# Reviewing nanobody substitutions against a cyclic nucleotide-binding protein

The site on this cyclic nucleotide-binding domain-containing protein from Xanthomonadaceae posed a mixed chemical problem. Aliphatic side chains lay among charged ones across helices, loops and a strand, so a binder had to cover greasy surface without burying charges unpaired.

Target sequence: MGTGIVERLAADDGRRLIAALAEFRLLAGLDAAAAQLAQAGELLDVGTGQAFITQGAPETDVFFIVSGSVDVLVNGKVVNTRRAGDHVGEMAAIEPAQLRAATVTAREPTVVLKVPEIDFSRLRIHTPSSGGGWPRPFRAV

Starting nanobody (VHH), numbered sequentially rather than by an antibody scheme: DVQLQASGGGSVQAGGSLRLSCVASQNISSFIVMGWYRQVPGSQRERVALIFSGRTFYAGSVEGRFTISRDNAKNSIYLQMNNLKPEDSAVYYCRAFRTRAYWGQGTQVTVSS

Backbone model:
Amino acid sequence: MGTGIVERLAADDGRRLIAALAEFRLLAGLDAAAAQLAQAGELLDVGTGQAFITQGAPETDVFFIVSGSVDVLVNGKVVNTRRAGDHVGEMAAIEPAQLRAATVTAREPTVVLKVPEIDFSRLRIHTPSSGGGWPRPFRAV
Amino acid sequence: DVQLQASGGGSVQAGGSLRLSCVASQNISSFIVMGWYRQVPGSQRERVALIFSGRTFYAGSVEGRFTISRDNAKNSIYLQMNNLKPEDSAVYYCRAFRTRAYWGQGTQVTVSS
């Protein structure tokens, strides 16, 4: 079963997850995008030390770090750290045919939203700045 | 406007199985939360199972016995109900949420001892 964090994120028809996603800097000015990511993505629990992106692998999913933190490793060495509010794996949206350049492992119990590359790319192309054609964004209140 | 059509209810003996289906009139991938609720006369409608962001959640009374699933190609969600008990007897409703909630009509499940 998932952690208590995932259950809380699902509360009120997913309001907490959408509110958390809306705070990502990548999504600034793209209020409808948080709801679209929540629809397209899959929440994963990643245990301490568990990898969810492996250097050399062909997978293209993009991951949003909802809770926790991760290490980015190249050739077995940590080269960067990312935490809640950051994303990883976005190079697949730029070069989908390219293999993963790094391994990403959880530094602590971590919750990520796994989003297919095509849905991530559609976000950048089809998500207008706030405007009349989209449902109002789900607000944290 | 979204319409949800629930089916698959019926009468079974305790220990039996049923599979409920709910077909949506629009692409189900557009919904943030989808699920099943049930209501016994004289009680409030209670949550049975949900799908949210690729994760499933169950009421404690049905965990391990019920399984919610979705099939985007058939525009449907399902509730597989195994090892049914008389206390599972209720009208079952499917629900989907996008910007507001949409409800299916109920389907009766009756479990006899």

Every structure and binding outcome here came from computation, not experiment.

At the start, the binder's CDR2 laid F52 against target L9, A10, G14, L17 and L43, while CDR1 and CDR3 met at target D13. Each design was made from the best so far, the incumbent.

## S53P

Carrying S53P, the binder was predicted to be severely impaired relative to the start. In CDR2, S53 had hydrogen-bonded to the backbone of target A38 and paired backbone to backbone with target L43. Proline lacks an amide hydrogen and restricts the chain, which probably disrupted that pairing. No reliable pose emerged, and serine stayed.

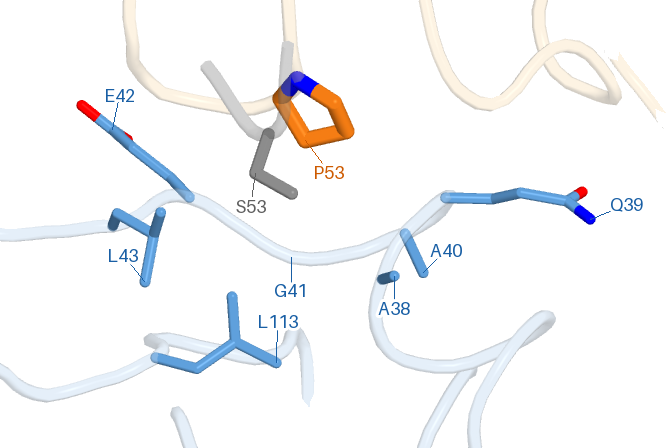
S53P laid onto the earlier pose near target A38 and L43, with the old side chain gray, the new one orange and target residues blue. Throughout, dashed lines are the polar contacts of just the one model drawn; the text follows the consensus of the predictions, so the two can differ.

## V33S

With V33S in place, the binder was predicted to bind better, and it became the incumbent. This CDR1 valine had rested against target D13, whereas serine hydrogen-bonded to it. A hydroxyl plausibly suited the carboxylate enough to outweigh the contacts that binder F52 and R55 lost with target L9 and L43, respectively.

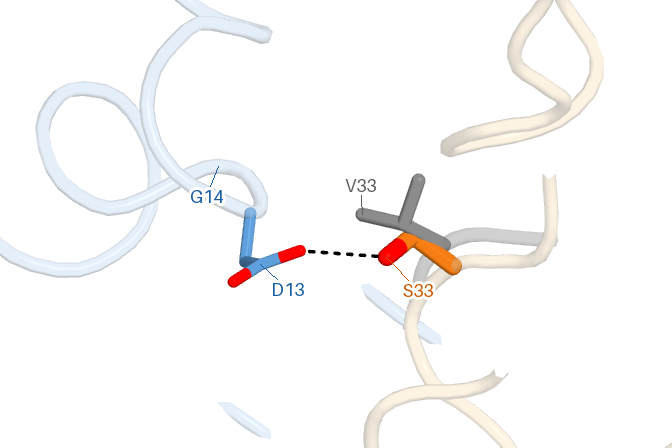
V33S beside target D13 and G14.

## R55G

Once R55G was present, the modelled hold loosened greatly, and the incumbent stood. R55 in CDR2 had touched target V6, hydrogen-bonded to the L43 backbone and formed a salt bridge with D45. Glycine offered no side chain to replace it and added flexibility, either of which could explain why no dependable pose was found.

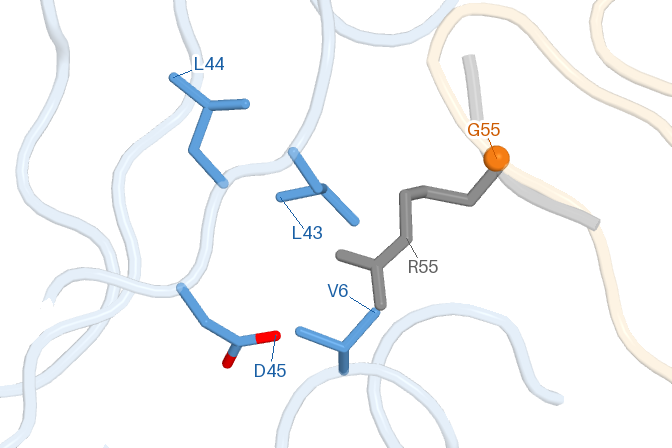
R55G laid onto the earlier pose near target V6, L43 and D45.

## I32L+F52Y+G54F

Carrying I32L+F52Y+G54F, the binder was far weaker in prediction, lacked a credible pose and was dropped. Binder F52 had covered target A10, G14 and L17, while binder I32 and G54 had only grazed the surface. A buried hydroxyl at 52 or new bulk at 54 might have interfered, but neither was tested alone.

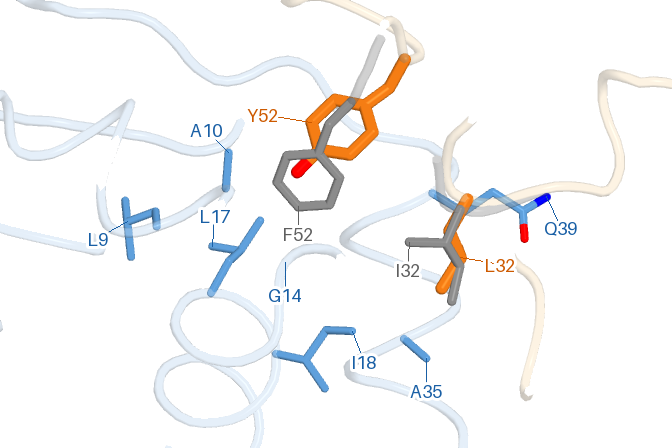
F52Y and I32L laid onto the earlier pose near target A10, G14, L17 and I18.

## S29N+I32V+S53A

With S29N+I32V+S53A in place, predicted binding improved, and all three were carried forward. In CDR1, V32 settled against target I18, and N29 retained a backbone hydrogen bond to target Q39. Binder A53 gave up serine's bond to target A38 but kept the L43 pairing, suggesting that the hydroxyl was dispensable.

Elsewhere, binder S33 switched its bond to the backbone of target D13, binder R47 bonded to the backbone of target A10, and binder F97 reached target R15. No single substitution could be credited.

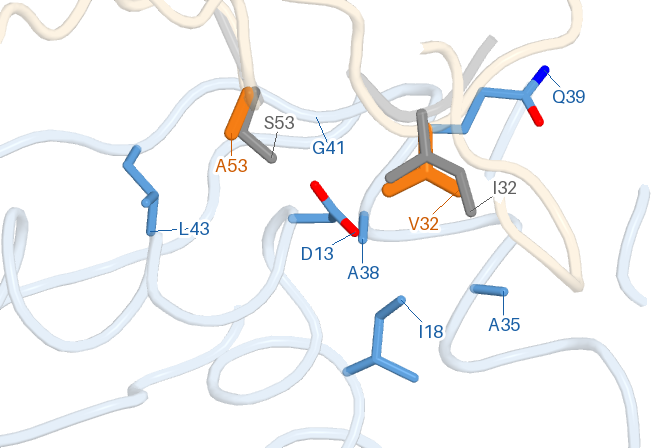
S53A and I32V near target I18, A38 and L43.

## F52I+R95Y+F97K

Once F52I+R95Y+F97K was present, the computed hold loosened sharply, with no trustworthy pose, and the incumbent remained. In CDR3, R95 had formed a salt bridge with target D13, and F97 had lain against target D13 and R15. Losing that bridge, placing lysine near an arginine and removing the ring at binder position 52 were all plausible costs.

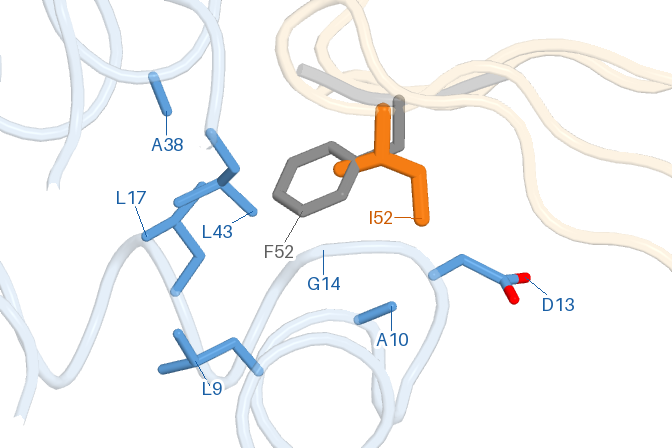
F52I among target L9, A10, G14, L17 and L43.

## F52Y+A53F+R95I

Carrying F52Y+A53F+R95I, the binder was predicted to be much impaired and was set aside. Isoleucine could not reproduce the salt bridge to target D13, phenylalanine may have crowded the pairing with target L43, and tyrosine brought a hydroxyl to a nonpolar patch. Without a reliable pose, these explanations remained inferences.

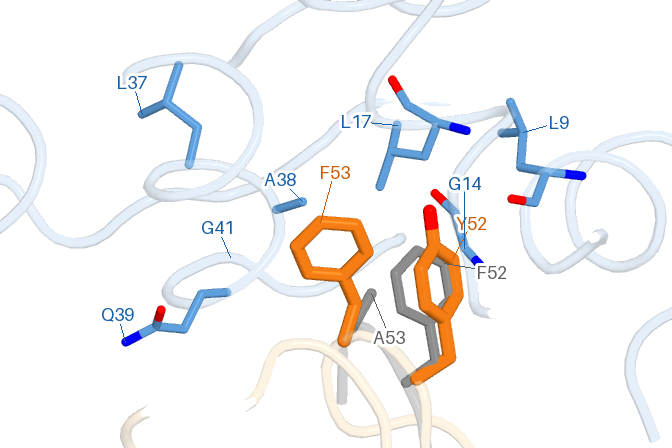
F52Y and A53F laid onto the earlier pose near target G14, L17 and A38.

## F31M+L50V+F97Y

With F31M+L50V+F97Y in place, the binder was expected to bind about the same, so the incumbent stayed. Binder M31 skimmed target Q39 as phenylalanine had, V50 lost a faint touch on target A10, and Y97 kept target D13 but not R15. Elsewhere, binder F52 gained target D13 and A38, while binder V32 left target I18. Such gains and losses may have cancelled.

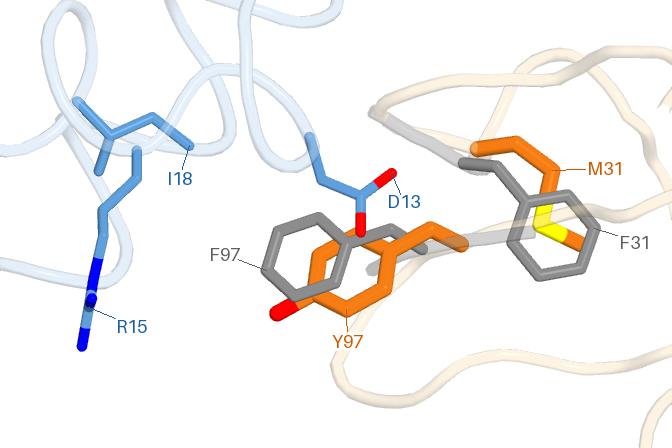
F97Y and F31M with target D13, R15 and I18.

## R55Y+F57Q+F97N

Once R55Y+F57Q+F97N was present, the predicted hold became far looser, and the design was discarded without a convincing pose. It removed the arginine paired with target D45, the CDR2 ring lying over target V6, E7 and A10, and the CDR3 ring beside target D13. The result echoed R55G, although the other losses could have contributed.

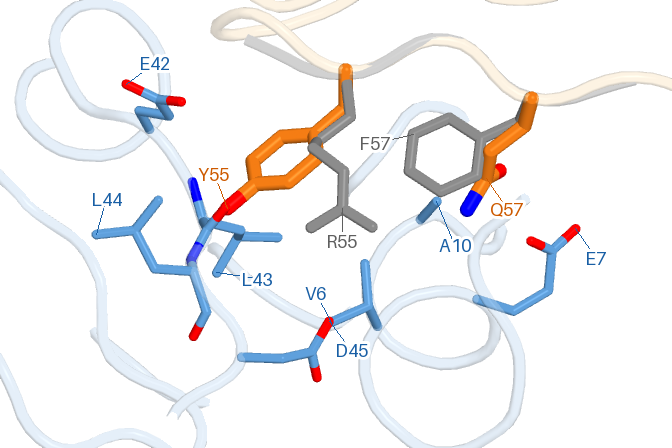
R55Y and F57Q laid onto the earlier pose near target V6, E7, A10 and D45.

## G54Q+F57H+R95H

Carrying G54Q+F57H+R95H, the binder was modelled as weaker than the incumbent and was not kept. Binder Q54 leaned on target E42, but H57 lost target E7, and H95 touched target D13 without a salt bridge. Binder F97 also left that aspartate. Framework R47 formed a salt bridge to it instead, apparently without making up the difference.

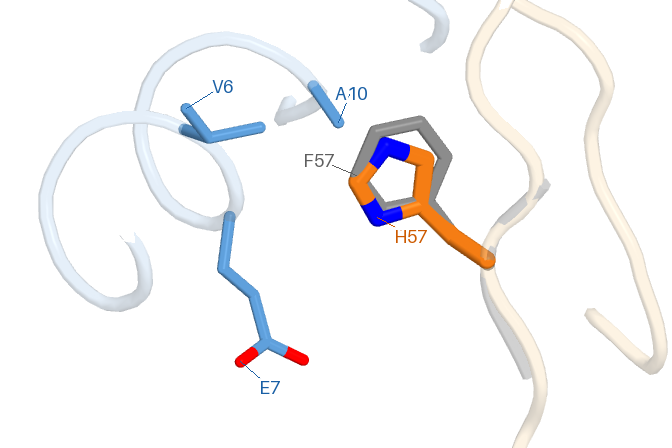
F57H beside target V6, E7 and A10.

## N29S+F57L+R98T

With N29S+F57L+R98T in place, the binder was predicted to bind better and became the incumbent. Binder S29 now only brushed target Q39, and position 98 in CDR3 made no lasting contact before or after. Binder L57 touched only target E7, but binder F52 regained target L9 and L43, and binder R55 regained target V6. The smaller residue at 57 may have let its neighbours seat more closely.

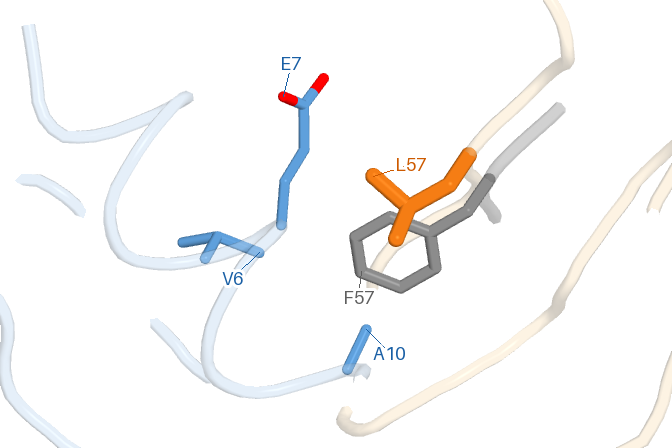
F57L beside target V6, E7 and A10.

## L57F

Once L57F restored the ring, the modelled hold loosened, so leucine stayed. F57 recovered target V6 and A10, and binder S29 and Y37 gained hydrogen bonds, but binder F52 and R55 lost their newly regained contacts. This reversal isolated a benefit of leucine in this background, and suggested that the neighbours' fit mattered more than contact at 57 itself.

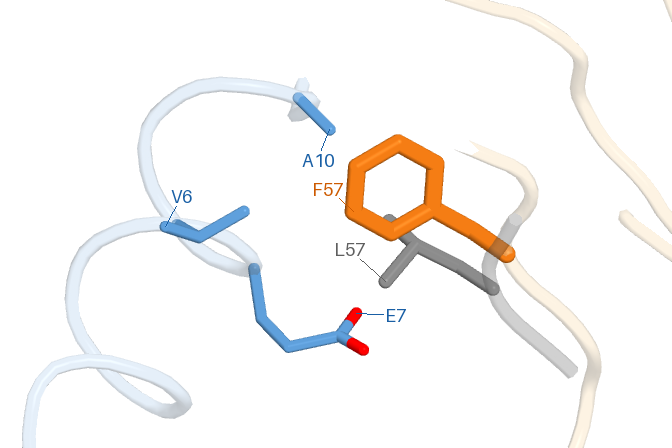
L57F beside target V6, E7 and A10.

## S29N+F52L+L57F

Carrying S29N+F52L+L57F, the binder was essentially unchanged in predicted binding, and the incumbent stood. Binder L52 kept target A10, G14 and L17 but missed L9 and L43, while binder F57 again spanned target V6, E7 and A10. Binder Y37, R47 and L50 gathered around target D13. That rearrangement may have offset the cost of L57F, although the contacts did not settle the question.

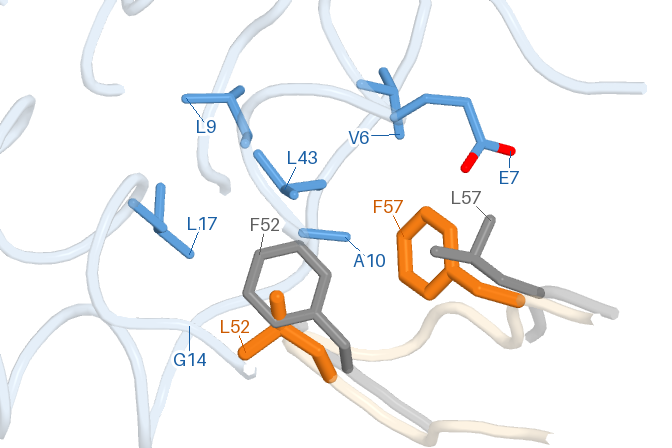
F52L and L57F near target V6, A10, G14 and L17.

## S29N

With only S29N in place, the binder was expected to bind about as well as before, and serine was retained. A glancing contact with target Q39 became a backbone hydrogen bond, which perhaps gained little because it merely replaced bonding to water.

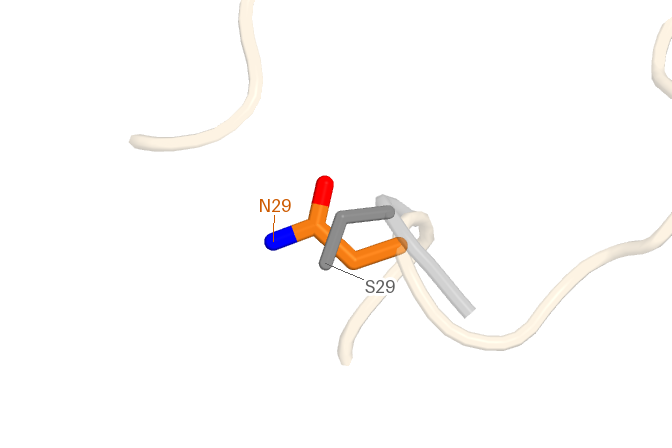
S29N, with no target residue close enough to be drawn.

## S30T+F31L+F52L

Once S30T+F31L+F52L was present, the computed hold loosened, and the design was dropped. Binder positions 30 and 31 still only grazed target Q39, while L52 again fell short of target L9 and L43. Reduced nonpolar coverage was a possible cause. However, F52L and the same new contacts around target D13 had appeared earlier without a net penalty, so leucine alone could not be blamed.

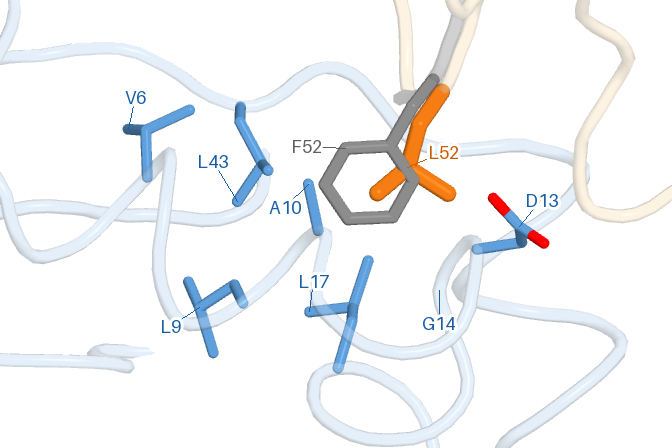
F52L among target L9, A10, G14, L17 and L43.

## F31L+F52Y+F97L

Carrying F31L+F52Y+F97L, the binder was predicted to be greatly impaired, gave no dependable pose and was not kept. Binder F31 had been peripheral, F97 had met target D13 and R15, and F52 had filled the nonpolar patch. Every design containing F52Y fared this badly, consistent with a poorly accommodated hydroxyl, but each also carried other substitutions.

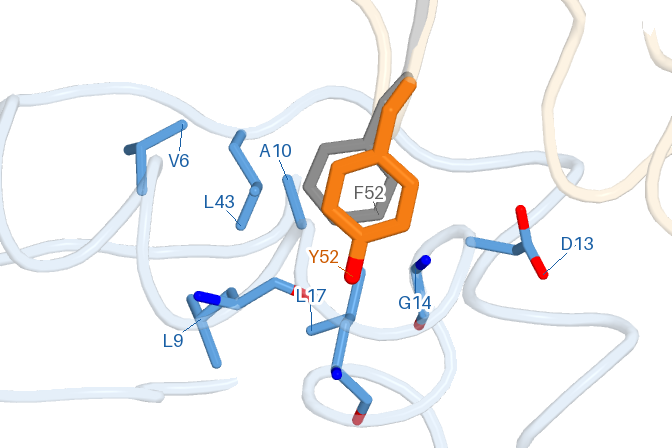
F52Y laid onto the earlier pose near target L9, G14, L17 and L43.

## The resulting binder

The best design overall arose from N29S+F57L+R98T and differed from the start by I32V+V33S+S53A+F57L+R98T. It was predicted to bind far better than the start, with a confidently modelled interface.

Final sequence: DVQLQASGGGSVQAGGSLRLSCVASQNISSFVSMGWYRQVPGSQRERVALIFAGRTLYAGSVEGRFTISRDNAKNSIYLQMNNLKPEDSAVYYCRAFTTRAYWGQGTQVTVSS

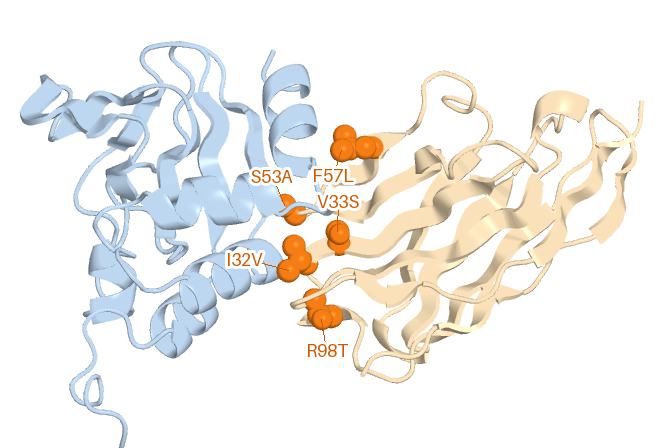
The whole final complex, with the target pale blue, the binder pale orange and side chains that differ from the start as orange spheres.

The predictions favored an interface carried by the binder's CDR2: phenylalanine at 52 over the nonpolar patch, a small residue at 53 pairing with the backbone of target L43, and arginine at 55 bridging to target D45. Leucine suited 57 better than phenylalanine. Around target D13, they favored a small hydrogen-bonding residue at binder position 33, with arginine retained at 95 and an aromatic ring at 97. Binder V32 supplied a compact contact with target I18, while position 29 accepted serine or asparagine.

The clearest things to avoid were proline at 53 and glycine at 55. On the weaker evidence of combined substitutions, the predictions also disfavored tyrosine at 52, bulk at 53 and giving up the arginine at 95.